The target was a Bet v I/Major latex protein domain-containing protein from Salvia.

Target sequence: MGVIVDEEAITCSIPPARIFKAFIVDSHNLIPKILPTVFKSIEYTSGNGGPGSIKVLSYYEGGEVKTMTHRVDELDEQNLVYKFSILEGANMGIDFESASVVNKVEAGPDGGCIFKSTNTYTTKGDNESAIREGIKKGKESVVGFFQAVVGHLQSNPDAYK

Starting minibinder: MSKEFKELLKKLKKEAGAPEVEFTEEELRNFETAMKVFKKASPKMYKEFVENFKKILEEAAKQ

Co-folded model of the target and the binder:
């Protein structure tokens, strides 16, 4: 059993609060609409987004529908911090014993933001190469989702203001 | 809508057996935006977009 901590930062021109509203607070409504070939639905099955809420993501992979379950650990709209844990799906119980994510949105250059993500995994099994490749693919997907939200906000100047 | 997206949609409707499936204007804009994002990202991501879009059409045709 090992621990992998993975960090990423993405800079964009959208103000921090606007990104936090669109990509984090209202993501369950927005993301399936703008990425309809990725997410079939994102739904809270318990709670409404605050700590303890349970979110189920139904998504397309290879033409199949799969699910992932998140638990919200922290939602801090003042400091623009969102923390969650992956409870099921995404190889939980196979490659990973635990997975948690801390997202923070900070002020960036020229009125924009810096989106920061710190992902902490405890690993299961010994196929480190496959595990790190899966983490890499997950990061690439999140970058894609983030850029799709940025594009949507640029095309819809009044959204999430 | 771009000519490229219109041609892709026409092709996928035919392949999925879904000539009568209709989407709203908003849904079409969102599909087209997703196409552009994934095509820009990589050939692999674009292929996945196409596969998933075809699946969506197949499911809609069964309704």

All structures and binding outcomes here were predicted by computation, and none was measured.

Step 1 changed asparagine 30 to histidine in the binder's second helix. Think of it as a predicted upgrade to binding. Asn30 had hydrogen-bonded to the backbone of target Lys33 and rested against Lys33 and Ile34. Histidine gave up the bond but also reached target Pro36, suggesting that its ring covered this patch better. The variant became the parent, the best design so far and the base for further substitutions.

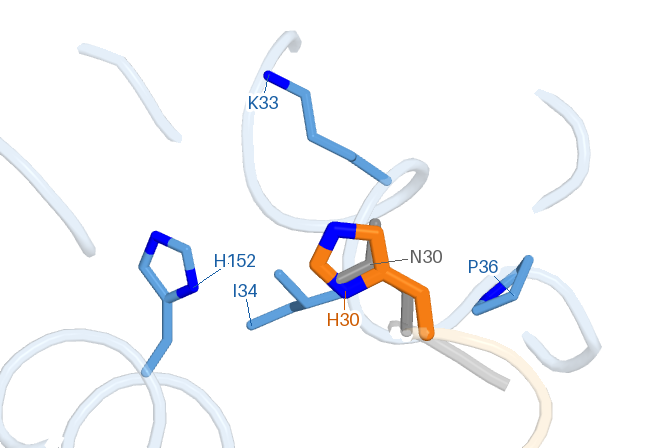
Asparagine 30 (gray) to histidine (orange), with target Lys33, Ile34 and Pro36 in blue. Here and below, any dashes link polar atoms that lie close in one sampled model; the description keeps to bonds found in a majority of the models.

Step 2 changed phenylalanine 53 to leucine and isoleucine 56 to phenylalanine in helix 3. Predicted affinity came out far behind the parent's. Both original residues had touched target Thr37, and Ile56 also met target Tyr60. The variant could not be placed reliably, so crowding by the new ring was only a possibility.

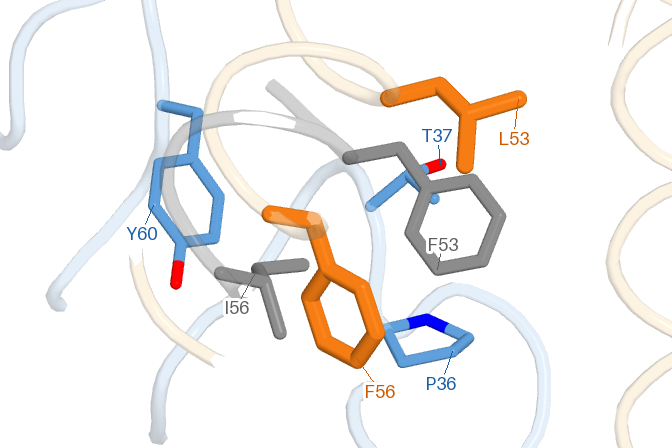
Phenylalanine 53 to leucine and isoleucine 56 to phenylalanine, with target Thr37 and Tyr60.

Step 3, glutamate 51 to alanine in helix 3, made predicted binding stronger and was kept. Both side chains only grazed target Gly62 and Gly63, but binder Glu59 gained a hydrogen bond to target Tyr60. The benefit may have been indirect, since alanine favors helices.

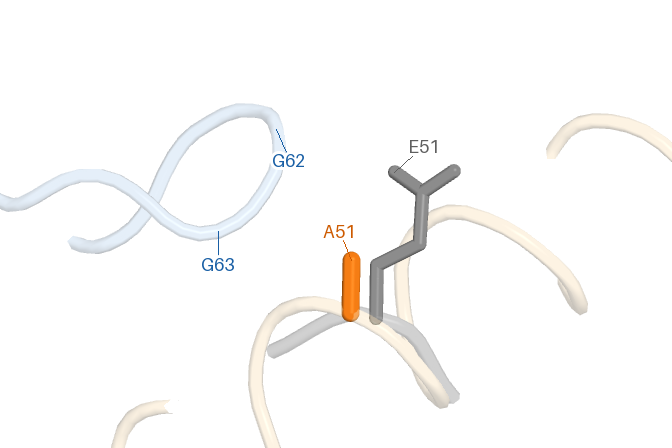
Glutamate 51 to alanine, with target Gly62 and Gly63.

Step 4 changed glutamate 26 to arginine and phenylalanine 31 to methionine in helix 2. Relative to the parent, this sharply lowered computed affinity. Glu26 had merely brushed target Lys33, whereas Phe31 lay against target Pro36 and Thr37. No dependable complex emerged, and neither substitution could be blamed alone.

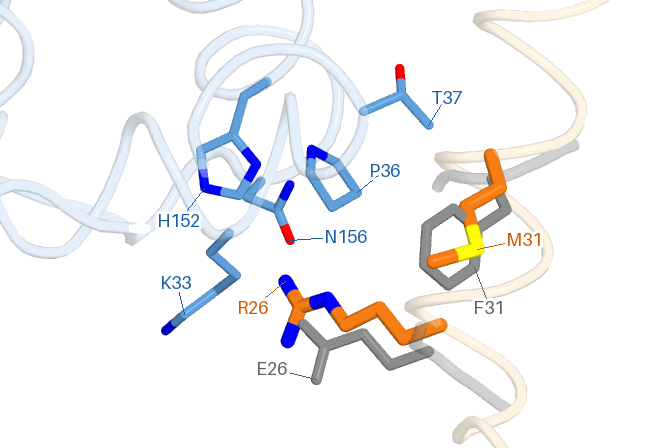
Glutamate 26 to arginine and phenylalanine 31 to methionine, with target Lys33, Pro36 and Thr37.

Step 5 changed phenylalanine 31 to isoleucine and phenylalanine 49 to tryptophan, leaving the modelled interface plausibly much less stable. The two phenylalanines had converged on target Thr37 from helices 2 and 3. A branched side chain or a larger ring might have spoiled that fit, but the variant's placement was uncertain.

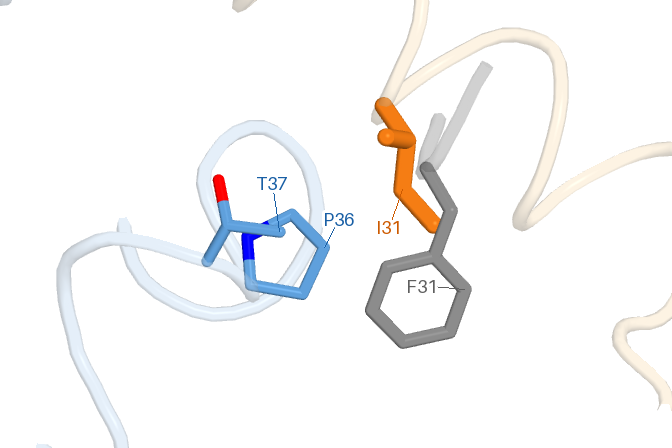
Phenylalanine 31 to isoleucine, with target Pro36 and Thr37.

Step 6 changed valine 37 to leucine in helix 2. Think of it as a large predicted downgrade. Val37 had touched target Ala148 in the starting design but had no consistent partner in this parent. With no reliable structure for the variant, the contacts did not explain the loss.

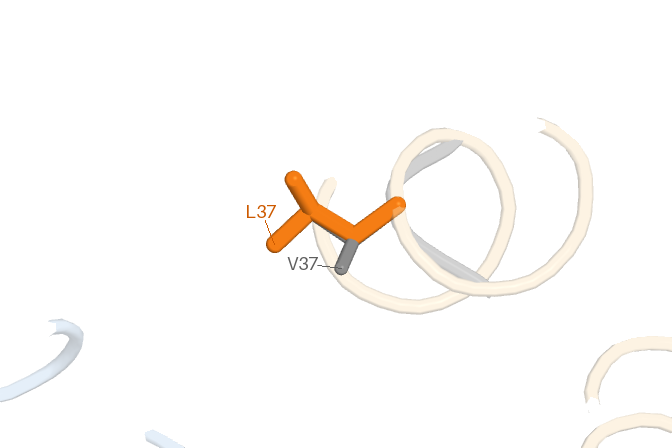
Valine 37 to leucine, overlaid on the parent's pose.

Step 7 changed asparagine 52 to serine and isoleucine 56 to leucine in helix 3. Expected affinity fell far behind the parent's. Both original residues had leaned on target Thr37 and Tyr60, and binder Asn52 had hydrogen-bonded to the target backbone at Thr37 and Gly63. Serine may have been too short, or leucine poorly shaped, but no trustworthy arrangement emerged to settle it.

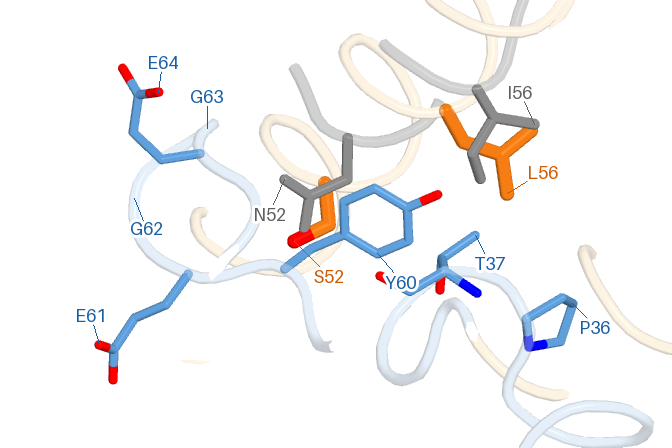
Asparagine 52 to serine and isoleucine 56 to leucine, with target Thr37, Tyr60 and Gly63.

Step 8, glutamate 59 to alanine in helix 3, made predicted binding much weaker. Glu59 had formed a salt bridge with target Lys40 and a hydrogen bond with target Tyr60. Alanine can make neither, which probably explains why the binder no longer found a well-defined position.

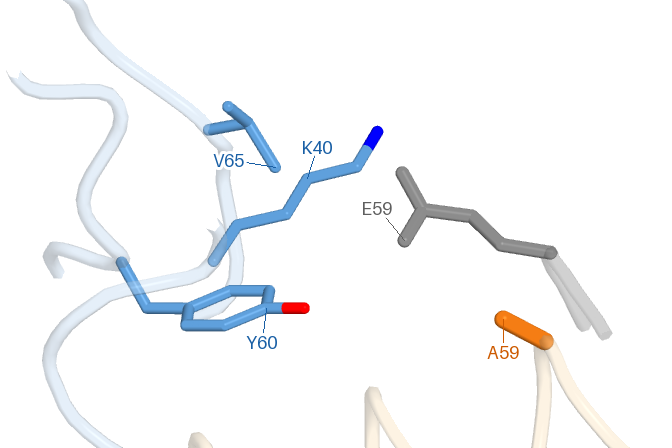
Glutamate 59 to alanine, with target Lys40 and Tyr60.

Step 9 changed lysine 6 to leucine and histidine 30 to arginine. With the parent as baseline, computed affinity dropped steeply. Lys6, in helix 1, had no lasting target contact, while His30 covered target Lys33, Ile34 and Pro36. Arginine might have been repelled by that lysine, but the complex was uncertain and neither substitution was tested alone.

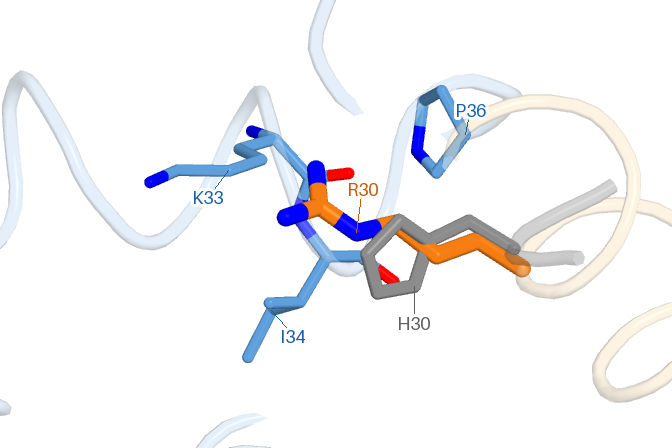
Histidine 30 to arginine, overlaid on the parent's pose, with target Lys33, Ile34 and Pro36.

Step 10 changed lysine 44 to arginine and isoleucine 56 to valine in helix 3. The modelled interface was plausibly more stable, and both were kept. Lys44 had lacked a regular partner, whereas arginine lay along target Lys137 and formed a salt bridge with target Glu140. Valine retained contact with target Thr37 and Tyr60, while binder Asn52 switched a backbone hydrogen bond from the former to the latter. Either substitution could have supplied the gain.

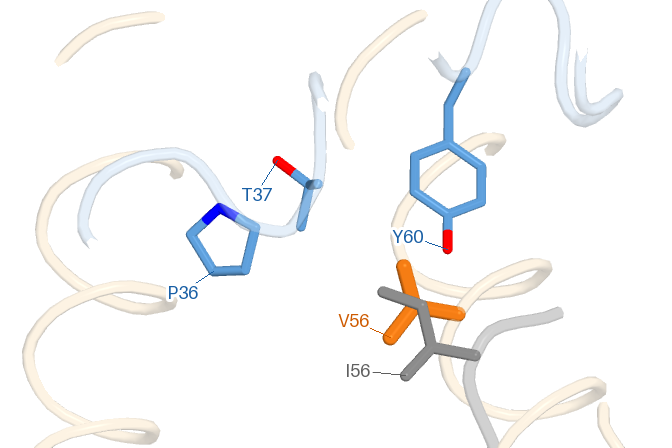
Isoleucine 56 to valine, with target Thr37 and Tyr60.

Step 11 changed phenylalanine 31 to histidine and lysine 55 to glutamine. Think of the pair as a major downgrade to predicted binding. His31 lost target Thr37, Gln55 in helix 3 lost target Val65, and binder His30 slipped off target Pro36. Three replacements of Phe31 had now fared badly, suggesting a need for its nonpolar ring, although each came with another substitution.

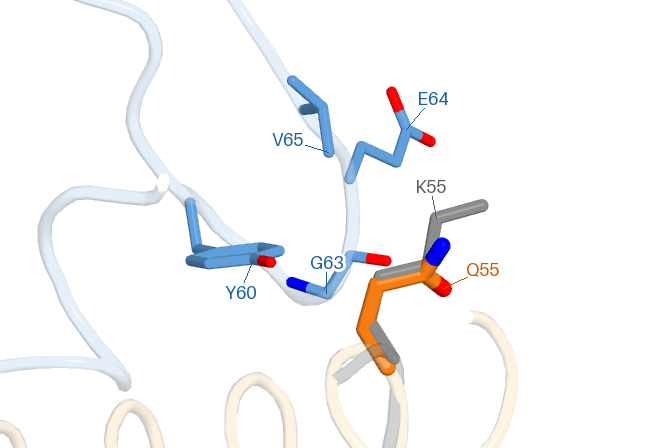
Lysine 55 to glutamine, with target Tyr60, Gly63 and Val65.

Step 12 changed valine 56 to proline, and predicted affinity came out far behind the parent's. Proline lost target Tyr60 and only skimmed Thr37, and the bridge from binder Glu59 to target Lys40 broke. Lacking a backbone amide hydrogen, proline probably distorted helix 3. A new bridge from binder Glu26 to target Lys33 did not compensate.

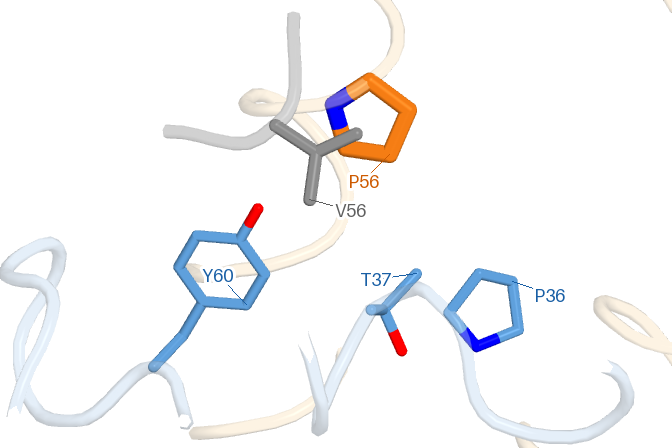
Valine 56 to proline, with target Thr37 and Tyr60.

Step 13, arginine 44 to tyrosine with phenylalanine 53 to leucine, left predicted binding about the same, so the parent stayed. Tyr44 still touched target Lys137 but lost the bridge to Glu140, and Leu53 still met target Thr37. That bridge therefore seemed dispensable, and Phe56 became the likelier culprit in step 2, albeit on a different parent.

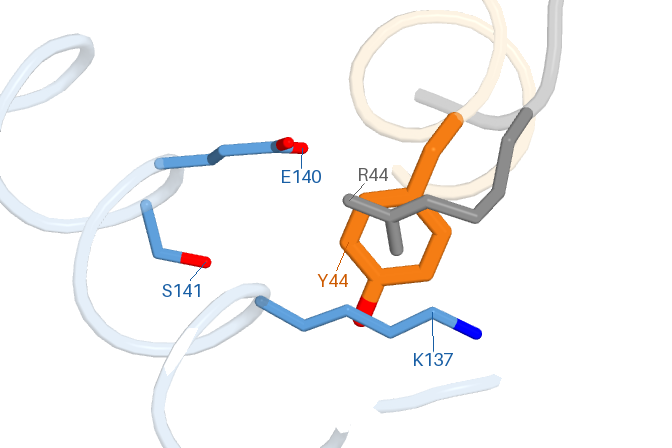
Arginine 44 to tyrosine, with target Lys137 and Glu140.

Step 14 changed arginine 44 to glutamate and valine 56 to threonine. Against the parent, this greatly lowered expected affinity. Glu44 held no steady contact, perhaps repelled by target Glu140. Threonine, valine's size but polar, only brushed the target, and binder Asn52 and Glu59 both lost hydrogen bonds to target Tyr60. Either change could have hurt.

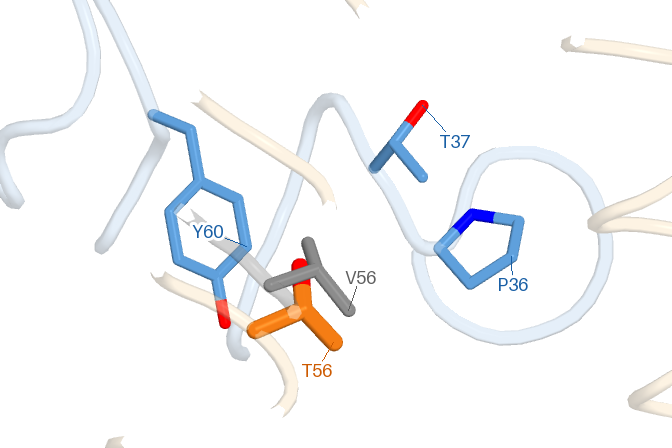
Valine 56 to threonine, with target Pro36, Thr37 and Tyr60.

Step 15 changed alanine 41 to glutamine in helix 2 and lysine 62 to alanine in helix 3. The computed interface was plausibly more stable, and both were kept. Gln41 reached the target where alanine had not, resting on its Glu140 and hydrogen-bonding to that residue's backbone. Position 62 had no regular contact before or after. The new bond offered a reasonable explanation, though it was not isolated.

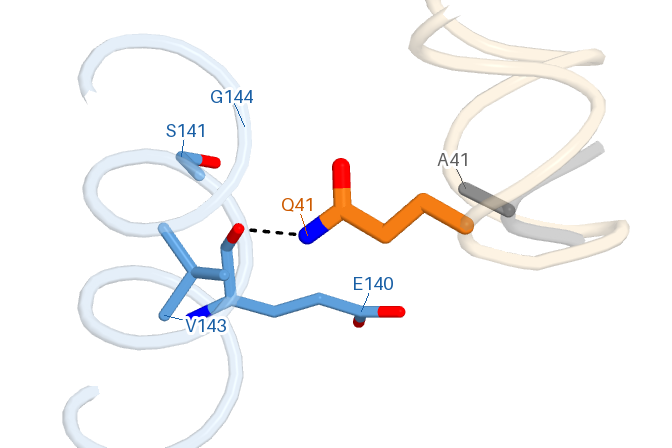
Alanine 41 to glutamine, with target Glu140, Ser141, Val143 and Gly144.

Step 16 changed methionine 45 to asparagine and lysine 55 to threonine in helix 3. Think of this as a predicted downgrade. Asn45 lost methionine's contacts with target Glu140 and Ser141, Thr55 lost target Val65, and binder Val37 and Phe38 withdrew from target Gly144. New hydrogen bonds to the target backbone at Gly63 and Thr37 apparently could not repay the lost packing.

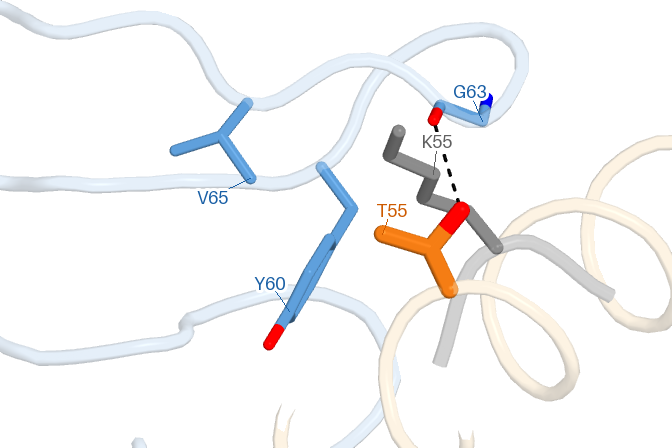
Lysine 55 to threonine, with target Tyr60, Gly63 and Val65.

Step 17 changed valine 37 to leucine and valine 50 to isoleucine. Modelled affinity came out far behind the parent's. Val37 had by now settled against target Gly144 and Ala148, whereas leucine only grazed target Gln147 and Ala148, and the binder shifted. Position 50, in helix 3, had no consistent contact either way. Together with step 6, this suggested that leucine fitted poorly at position 37.

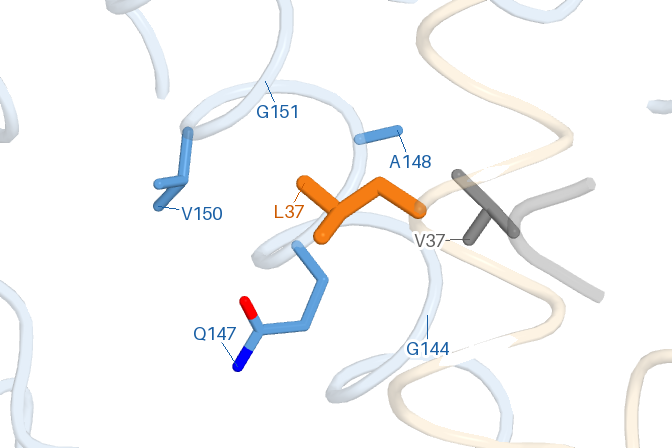
Valine 37 to leucine, with target Gly144, Gln147 and Ala148.

The best design came from step 15 and was predicted to bind far better than the start. It carried His30, Gln41, Arg44, Ala51, Val56 and Ala62.

Final sequence: MSKEFKELLKKLKKEAGAPEVEFTEEELRHFETAMKVFKKQSPRMYKEFVANFKKVLEEAAAQ

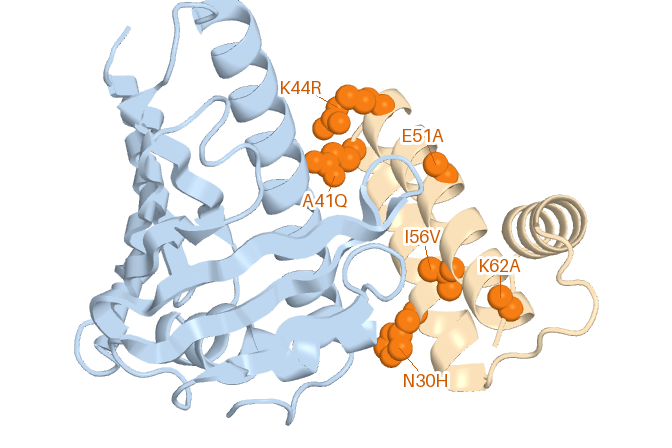
The final complex, with the target pale blue, the binder pale orange and the substituted side chains as orange spheres.

The predictions favored a binder that gripped with helices 2 and 3. The target's stretch from Lys33 to Val38 suited rings: binder His30, Phe31, Phe38 and Phe49, with phenylalanine or apparently leucine at 53. Around target Tyr60, they favored an amide at binder position 52 for backbone hydrogen bonds, a long lysine at 55, a branched nonpolar valine or isoleucine at 56, and glutamate at 59 to pair with target Lys40. Along the target helix from Lys137 to Ala148, they favored a compact binder Val37 and longer side chains at 41, 44 and 45, namely glutamine, arginine (or perhaps tyrosine) and methionine.

The clearest things to avoid in the binder were leucine at 37, proline at 56 and alanine at 59. Paired substitutions also argued, less directly, against replacing Phe31, shortening Met45, Asn52 or Lys55, and placing arginine at 30, glutamate at 44, or phenylalanine, leucine or threonine at 56.